Designing a minibinder against a Lachnospiraceae PTS EIIA type-4 domain-containing protein

Target sequence: MEQFLLASHGSLARAMKETAAFLLGTNENVHCLCAYVDEASMNLEQMVGEWAAGRKTEEHWTVITDIFGGSVNNEFMKYAGDPGVNLVAGMSLPLVIGLLNQPGQVGPDAIRAVLAQVRSSIAYCNDMMEKQDMEDEDF

Starting binder: SQAEKFLEEIKQYRGEELSKEEIKIVKTRIRDSQNVLLWNIEEGHKTDPGFTEKDLEQSAKDLNAIYDKAYDVLEELKEKWRAREAAAQ

Predicted structure:
Amino acid sequence: MEQFLLASHGSLARAMKETAAFLLGTNENVHCLCAYVDEASMNLEQMVGEWAAGRKTEEHWTVITDIFGGSVNNEFMKYAGDPGVNLVAGMSLPLVIGLLNQPGQVGPDAIRAVLAQVRSSIAYCNDMMEKQDMEDEDF
Amino acid sequence: SQAEKFLEEIKQYRGEELSKEEIKIVKTRIRDSQNVLLWNIEEGHKTDPGFTEKDLEQSAKDLNAIYDKAYDVLEELKEKWRAREAAAQ
């Protein structure tokens, strides 16, 4: 069973989960861990340990963290060698959507392909400006 | 698929009495969802040599057919809203 954990400093992971649901519909296999938002979430090691202990053998987890090398990412690195765990850094909406839209099991090749796609979604849009068009809503 | 799951969620609005503003949000959901998934298919074509131009065209066609159904639901919601507004005169 494919499972996704969005993990962040602050409430970013929750907002990302909600935005993904807005665009793709509700996904029961998408979870969030928001560190440092209250007393219960100040102990990152305990929260990640509880996630790790609660995993089921049949579950395959892809963890998406906000910043490579930040405290959240570093804590999950302790588990990146475990069977059935992928760890990805650089959370963004295109990354989350790309991984959720993968057919079948999410493996290293699929992750690498989505990462290539994500890089194309990062742009300084002023380089592309030629003319502004106004479009009417038809509602 | 994600698109089919999304369509089933859009269909749930049939059981609700939505305001005009809420219907506008449903339209935004449909439009942006379709655009995001079409973008995802196109990027897959650019990055996977086994995903041919024919595969791209078929995947886009299949996706668009699902979203056509979502837009049918949107039109139903608009009709129901207009009927409620007329009855409230």
């Amino acid at each position: 069973m494919e499972q996704f954990l969005l993990a962040s400093h602050g409430s970013l992971a929750r907002a990302m989960k909600e935005t993904a649901a807005f665009l793709l519909g509700t996904n029961e296999n998408v979870h969030c861990l928001c560190a440092y938002v209250d007393e219960a979430s100040m102990n990152l090691e305990q929260m990640v340990g509880e996630w790790a202990a609660g995993r089921k053998t049949e579950e395959h987890w892809t963890v998406i963290t906000d910043i490579f090398g930040g405290s959240v990412n570093n804590e999950f690195m302790k588990y990146a060698g475990d069977p059935g765990v992928n760890l990805v850094a650089g959370m963004s909406l295109p990354l989350v959507i790309g991984l959720l839209n993968q057919p079948g099991q999410v493996g290293p090749d699929a992750i690498r392909a989505v990462l290539a796609q994500v890089r194309s979604s990062i742009a300084y849009c002023n380089d592309m400006m030629e003319k502004q068009d106004m479009e009417d809503e038809d509602f | 698929s994600q698109a089919e799951k999304f369509l089933e969620e859009i269909k749930q609005y049939r059981g609700e009495e939505l305001s005009k503003e809420e219907i506008k949000i449903v339209k935004t959901r449909i439009r942006d969802s379709q655009n995001v998934l079409l973008w995802n298919i196109e990027e897959g074509h650019k990055t996977d040599p086994g995903f041919t131009e024919k595969d791209l065209e078929q995947s886009a066609k299949d996706l668009n057919a699902i979203y056509d159904k979502a837009y049918d639901v949107l039109e139903e919601l608009k009709e129901k809203w207009r009927a409620r507004e007329a009855a409230a005169q």

All structures and all changes in binding described here are computed predictions, and none has been checked by measurement.

1. The mutations Arg29→Phe in binder helix 2 and Lys78→Ser in helix 3 are predicted to weaken binding greatly compared with the starting design, which remains the reference, or best design so far. Arg29 hydrogen-bonds to the backbone of target Ala21 and Phe22 and lies against Phe22, while Lys78 rests on target Phe139. The variant cannot be placed reliably on the target. A phenyl ring has no hydrogen-bond donor, a plausible cause, though shortening Lys78 may contribute.

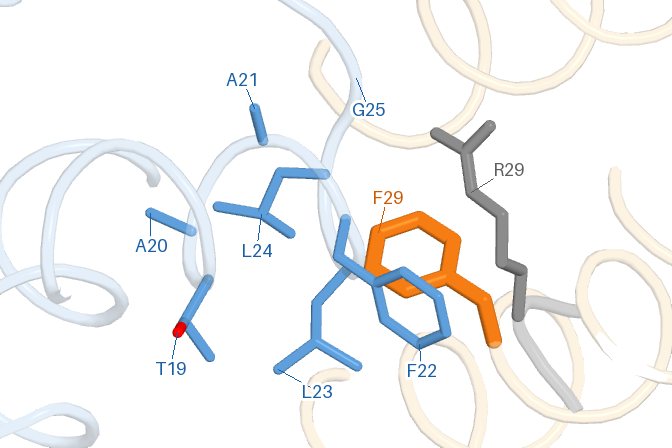
Arg29→Phe near target Ala21 and Phe22, with the variant laid onto the earlier design's pose, the old side chain gray, the new one orange and target residues blue. Each close-up shows one of several predicted models, with close polar atoms joined by dashes; the text counts only contacts that most of the models share.

2. Lys5→Leu in helix 1 with Ser33→Leu in helix 2 ranks far worse, and both are discarded. In the reference, Lys5 hydrogen-bonds to target Asn27 and the Thr26 backbone, and Ser33 to the backbone of target Leu23. The variant's binding mode is uncertain. Leucine side chains can make none of these bonds, and the extra bulk at position 33 may also crowd the target.

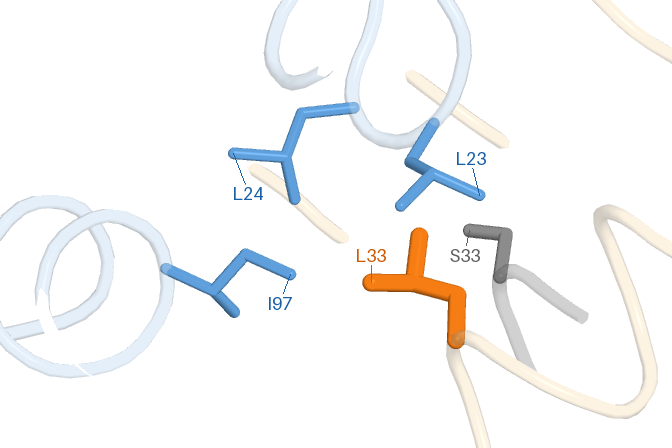
Ser33→Leu beside target Leu23, Leu24 and Ile97.

3. Ile23→Ala and Glu43→Lys, both in helix 2, are expected to hurt, so the reference stands. Ile23 normally leans on target Phe139, and Glu43 lies along target Gln117 while hydrogen-bonding to Ser120. No dependable arrangement emerges for the mutant complex. Alanine offers less nonpolar surface and lysine reverses a charge, but their effects cannot be separated.

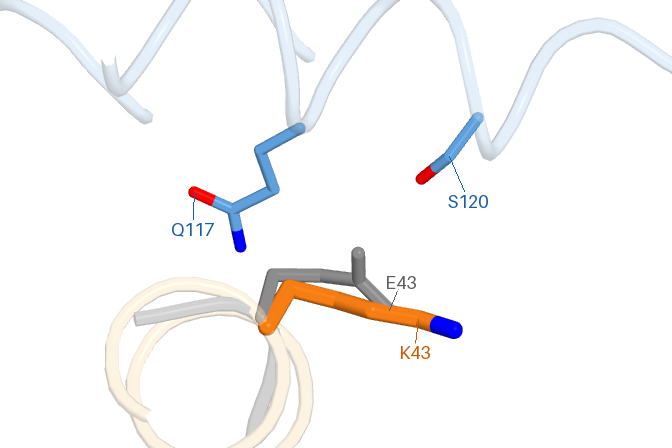
Glu43→Lys with target Gln117 and Ser120.

4. With Arg29→Lys and Asp32→Pro in helix 2, the design ranks far worse and is set aside. Its position on the target is unresolved. Lysine keeps the charge of Arg29 but lacks the broad guanidinium group that can bridge the backbone of target Ala21 and Phe22. Asp32 only grazes target Leu23, yet a proline here removes a backbone hydrogen-bond donor and could distort the main binding helix.

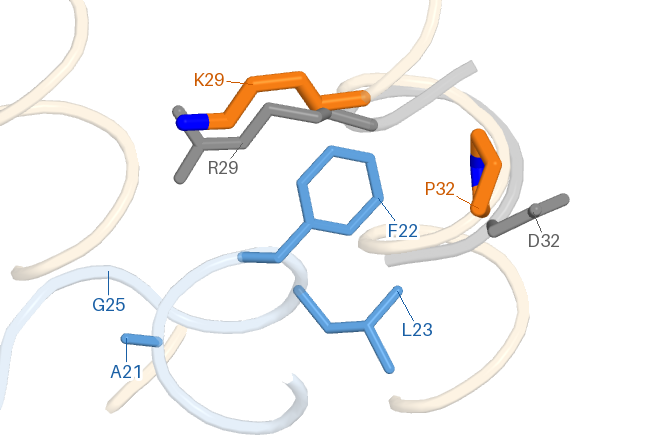
Arg29→Lys and Asp32→Pro near target Ala21, Phe22 and Leu23.

5. Lys27→Ser and Leu37→Val, again in helix 2, leave predicted binding essentially unchanged and are not adopted. The salt bridge from Lys27 to target Asp138 gives way to a serine hydrogen bond with Glu137. Leu37 sits against target Leu24, whereas the shorter valine just brushes Leu24 and Asn101. Meanwhile binder Gln2 gains contact with target Leu24, and Glu9 with Thr26. Gains and losses may cancel, and the salt bridge appears dispensable.

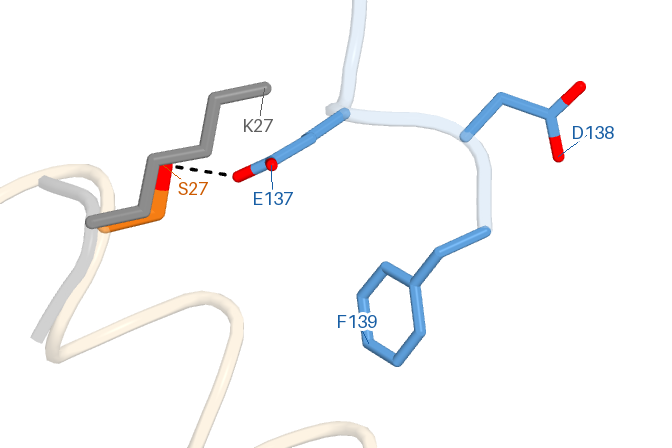
Lys27→Ser beside target Glu137, Asp138 and Phe139.

6. Glu9→Lys in helix 1 and Asp32→Ser in helix 2 are predicted to weaken binding sharply, and neither is kept. Glu9 lies against Gly25 in a target loop and hydrogen-bonds to both the backbone and side chain of Thr26. The variant has no well-defined placement. Since Asp32 makes so little contact, the likelier cause is replacing a hydrogen-bond acceptor with a donor at position 9, although this step does not isolate it.

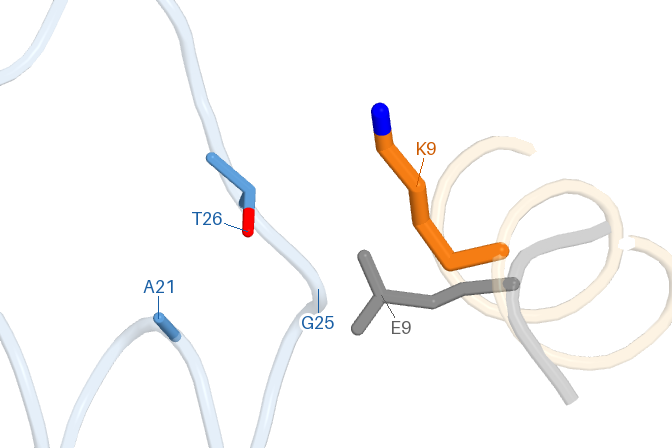
Glu9→Lys near target Ala21, Gly25 and Thr26.

7. The helix 2 pair Asp32→Phe and Glu43→Ile ranks far below the reference and is dropped. The prediction does not settle on a complex. Isoleucine cannot reproduce the hydrogen bond from position 43 to target Ser120, and a large ring at position 32 may not fit beside target Leu23. Adding nonpolar surface near an interface is not enough in itself.

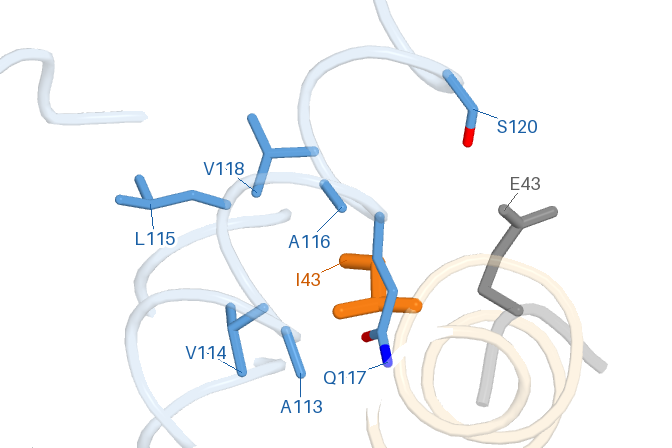
Glu43→Ile near target Gln117 and Ser120, with the variant laid onto the earlier design's pose.

8. Ile23→Met with Leu37→Arg, both in helix 2, is expected to hurt and is not carried forward. Arg37 stays against target Leu24 and adds hydrogen bonds to its backbone and to Asn101. However, Met23 loses hold of target Phe139, as does binder Lys20, and Phe6 leaves target Leu23. Binder Gln2 exchanges its bond to Asn27 for one to the Leu100 backbone. The new polar contacts seem not to repay the lost packing.

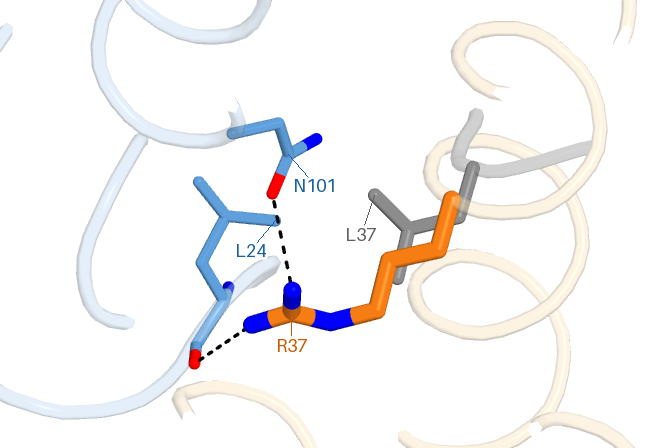
Leu37→Arg with target Leu24 and Asn101.

9. Combining Lys5→Glu in helix 1 with Ile23→Asn in helix 2 gives a far worse ranking, and the reference is unchanged. The variant's contacts cannot be read with confidence. Glutamate cannot donate the hydrogen bonds that Lys5 offers to the target's Thr26–Asn27 loop, and polar asparagine is a poorer partner than isoleucine for target Phe139. Either could account for the loss.

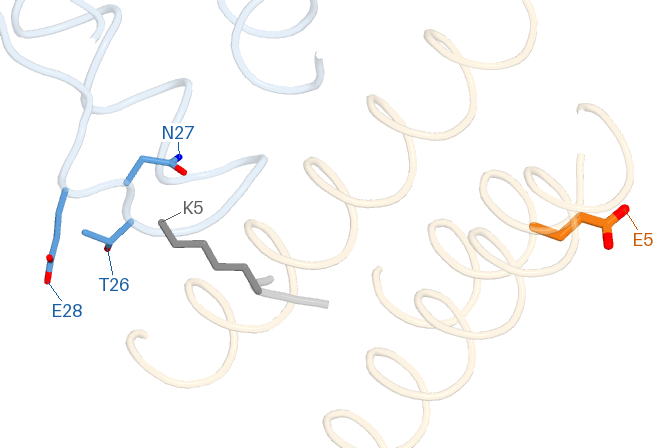
Lys5→Glu near target Thr26, Asn27 and Glu28, with the variant laid onto the earlier design's pose.

10. Ser33→Thr and Glu43→Leu in helix 2 are predicted to weaken binding severely, so both are rejected. No reliable binding mode is found. Threonine retains a hydroxyl, but its added methyl group may be hard to accommodate where Ser33 meets the backbone of target Leu23. Leucine, like isoleucine in step 7, gives up the hydrogen bond to target Ser120.

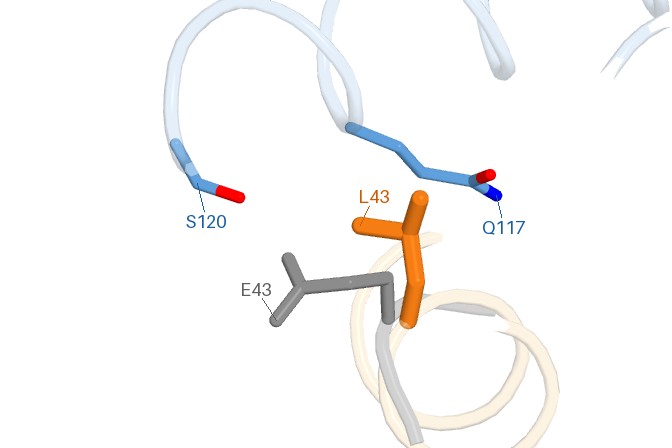
Glu43→Leu near target Gln117 and Ser120, with the variant laid onto the earlier design's pose.

11. Asn40→Phe and Gly44→Arg in helix 2 are predicted to strengthen binding greatly, and this design becomes the reference. Asn40 hydrogen-bonds to target Asn101, whereas Phe40 settles among Pro94, Ile97, Gly98, Gln117 and Val118, a largely nonpolar patch on the target's helices. Arg44, like the glycine, only skims Gln117, though it should favor a helix more. Binder Lys20 and Ile23 release target Phe139, and Trp39 releases Pro94. Burying the ring probably outweighs these losses, but the two mutations are not tested apart.

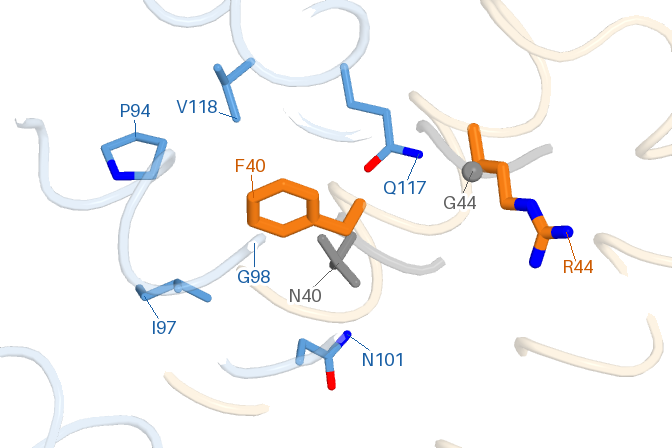
Asn40→Phe and Gly44→Arg with target Pro94, Ile97, Gly98, Asn101, Gln117 and Val118.

12. Ile25→Leu with Ser33→Asp, in helix 2, ranks far worse than the new reference and is discarded. The complex is no longer predicted with confidence. Leucine alters the shape that position 25 presents to target Phe22. Aspartate is the more drastic change, since it probably puts a negative charge, with no donor group, next to the backbone carbonyl of target Leu23.

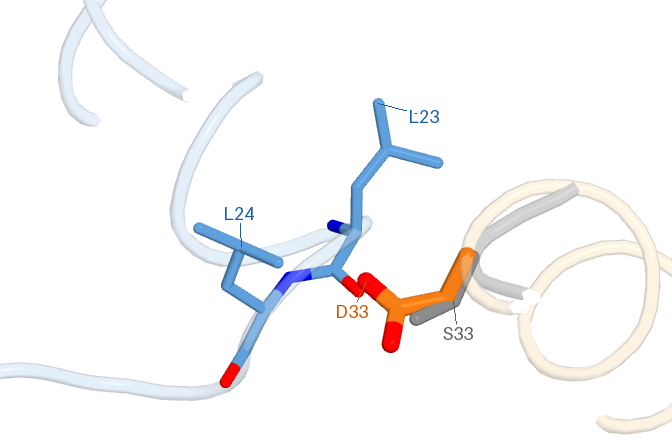
Ser33→Asp near target Leu23 and Leu24, with the variant laid onto the earlier design's pose.

13. Phe6→Tyr in helix 1 and Ser33→Thr in helix 2 are expected to hurt badly, and the reference holds. Phe6 nestles against target Leu23 and Leu24, where a tyrosine hydroxyl might be buried without a partner, but the variant's placement is too uncertain to tell. Thr33 also features in step 10. Leucine, aspartate and threonine at position 33 all accompany large predicted losses, suggesting a site with room only for a small residue.

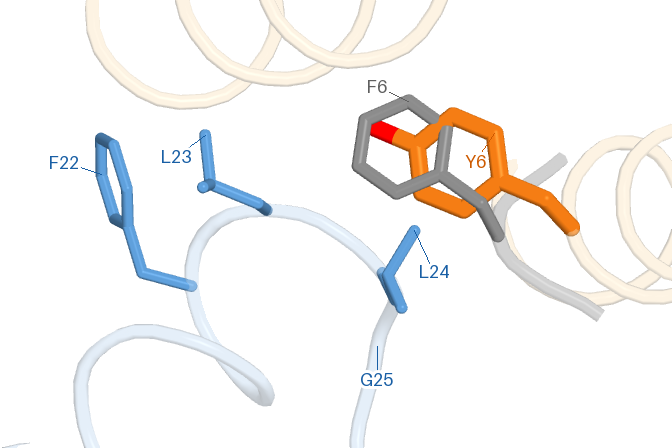
Phe6→Tyr beside target Phe22, Leu23, Leu24 and Gly25.

14. Gln2→Arg in helix 1 together with Glu43→Gln in helix 2 ranks better, and both enter the reference. Gln2 touches target Leu24 and hydrogen-bonds to Asn27. The longer Arg2 gives up these interactions and instead lies across Asn27, Leu100 and Asn101. Gln43 keeps the glutamate's contact with target Gln117 and its hydrogen bond to Ser120, so that bond needs no charge. Both mutations make the binder more positive, which may suit this acidic target, and neither can be credited alone.

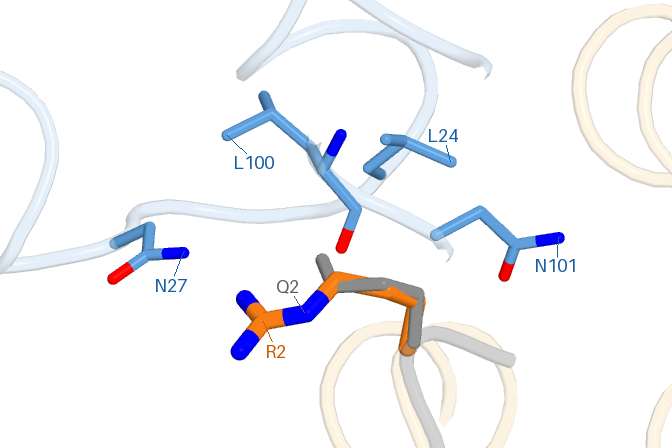
Gln2→Arg with target Leu24, Asn27, Leu100 and Asn101.

15. Gln43→Arg and Arg44→Asn, neighbors in helix 2, are predicted to weaken binding and are not retained. Arg43 still lies along target Gln117 and hydrogen-bonds to Ser120, and Asn44 touches Gln117 as lightly as the arginine does. The contacts therefore do not explain the result. Asparagine's weaker preference for helices is one possibility.

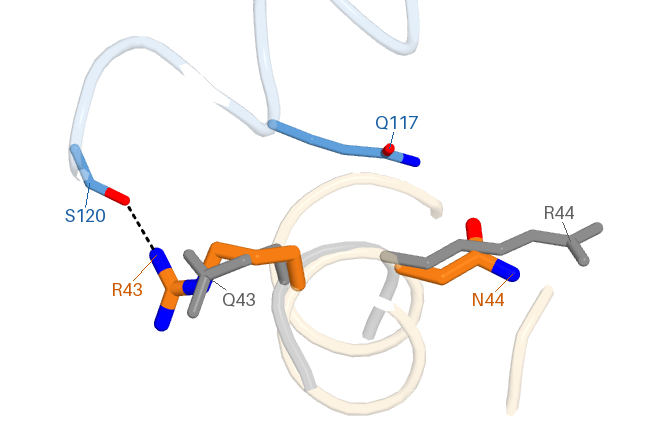
Gln43→Arg and Arg44→Asn near target Gln117 and Ser120.

16. A far worse ranking follows Arg29→Met and Phe40→Asp in helix 2, so the reference stays. The variant finds no convincing position on the target. Methionine keeps a long chain but cannot supply the arginine's hydrogen bonds to the backbone of target Ala21 and Phe22. Aspartate replaces the ring with a charge in the nonpolar patch around target Ile97 and Val118. Both are likely to be costly.

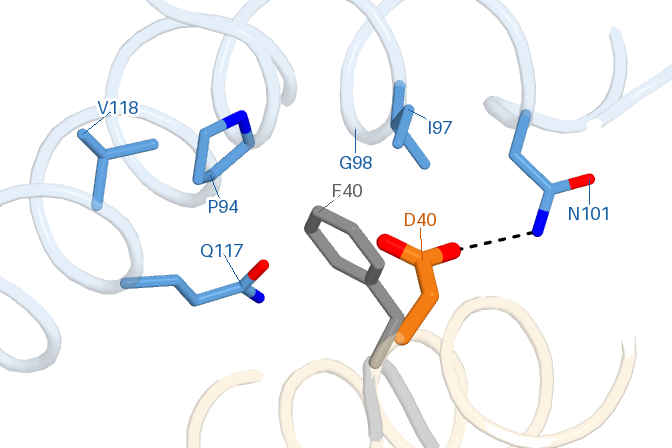
Phe40→Asp among target Pro94, Ile97, Gly98, Asn101, Gln117 and Val118.

17. Glu9→Lys in helix 1, now paired with Arg29→Tyr in helix 2, is expected to hurt greatly, and the pair is dropped. The binding mode is again undefined. Lysine cannot accept hydrogen bonds from target Thr26, and a tyrosine hydroxyl is a poor substitute for guanidinium at the Ala21–Phe22 backbone. Every replacement of Arg29 comes with a large predicted loss, though always alongside another mutation.

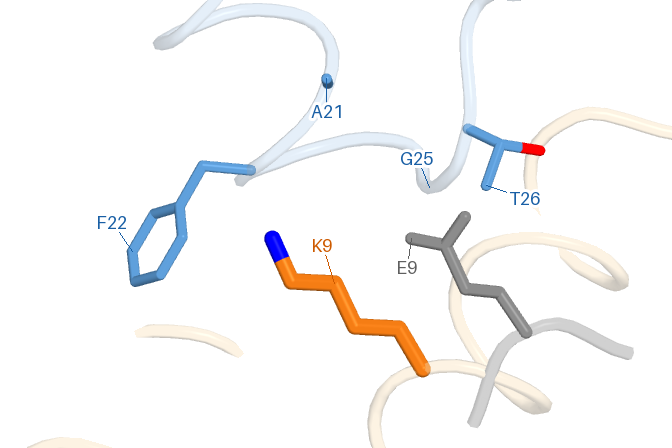
Glu9→Lys near target Ala21, Phe22, Gly25 and Thr26.

18. Glu42→Asp with Arg44→Phe, both in helix 2, ranks worse and is left behind. Neither acid at position 42 makes lasting contact with the target. Phe44 lies more fully against target Gln117 than arginine does, while binder Arg2 loses contact with Asn101. The contacts give no clear explanation. The lost positive charge, or aspartate's poorer fit in a helix, could outweigh the extra packing.

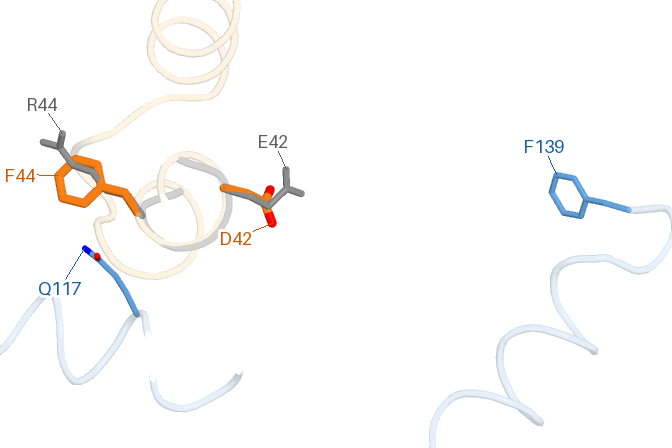
Arg44→Phe and Glu42→Asp, with target Gln117 and Phe139.

19. Phe40→Leu and Arg44→Gln in helix 2 are predicted to weaken binding substantially, and neither is adopted. Leu40 reaches target Ile97, Gly98 and Asn101 but misses Pro94, Gln117 and Val118, which the ring covers. Gln44 remains marginal at Gln117. Binder Trp39 regains target Pro94 and Lys5 bonds to the Thr26 backbone, while Thr47 leaves Ala116. Leucine appears too small for the patch, although losing Arg44 may add to the cost.

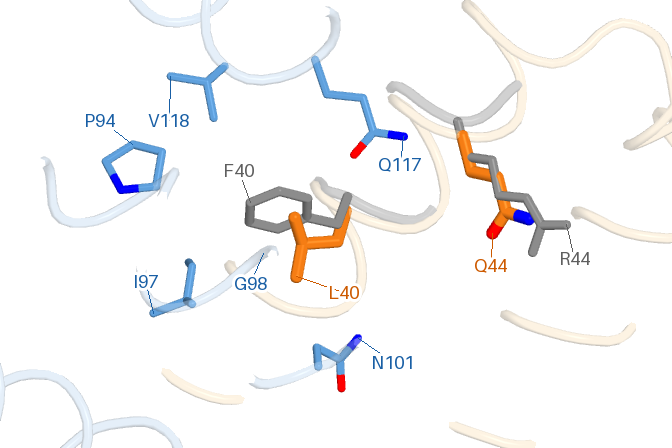
Phe40→Leu and Arg44→Gln with target Pro94, Ile97, Gly98, Asn101, Gln117 and Val118.

The best design is the reference from step 14, carrying Gln2→Arg, Asn40→Phe, Glu43→Gln and Gly44→Arg. It ranks far better than the start, and its interface is predicted with confidence.

Final binder: SRAEKFLEEIKQYRGEELSKEEIKIVKTRIRDSQNVLLWFIEQRHKTDPGFTEKDLEQSAKDLNAIYDKAYDVLEELKEKWRAREAAAQ

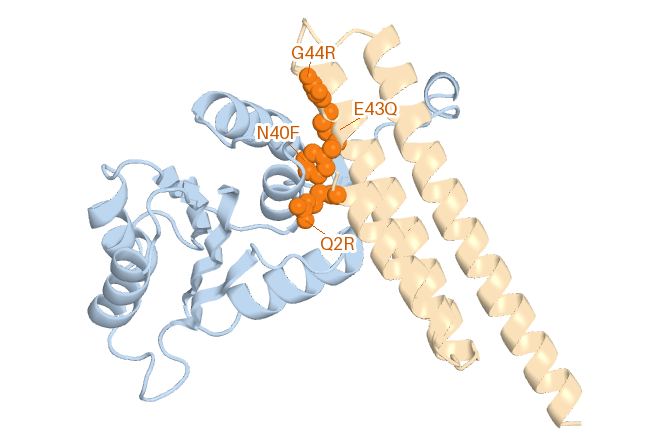
The whole final complex, with the target pale blue, the binder pale orange and the side chains that differ from the start shown as orange spheres.

The predictions favor a binder that engages two neighboring regions of this target. On the helical surface from Pro94 to Ser121, they favor a large aromatic side chain at binder position 40, supported by Val36 against target Ile97, Trp39 against Ser121 and Thr47 against Ala116. Position 43 suits a polar residue that can bond to target Ser120, with glutamine in the best design. Arginine is the preferred residue so far at positions 2 and 44, though neither is tested alone.

Along target Ala21 to Asn27, the predictions favor precise hydrogen bonds to the backbone: arginine at binder position 29, a small serine at 33 and glutamate at 9. Nonpolar packing surrounds them, with binder Phe6 and Leu37 against target Leu24, and Ile25 and Thr28 against Phe22. Contacts with the target's tail at Asp138 and Phe139 appear expendable.

Since every step pairs two mutations, the cautions are inferences. The predictions argue against replacing Arg29, enlarging Ser33, reversing the charge of Glu9, putting a smaller or charged residue at 40 or a nonpolar one at 43, and introducing proline into helix 2.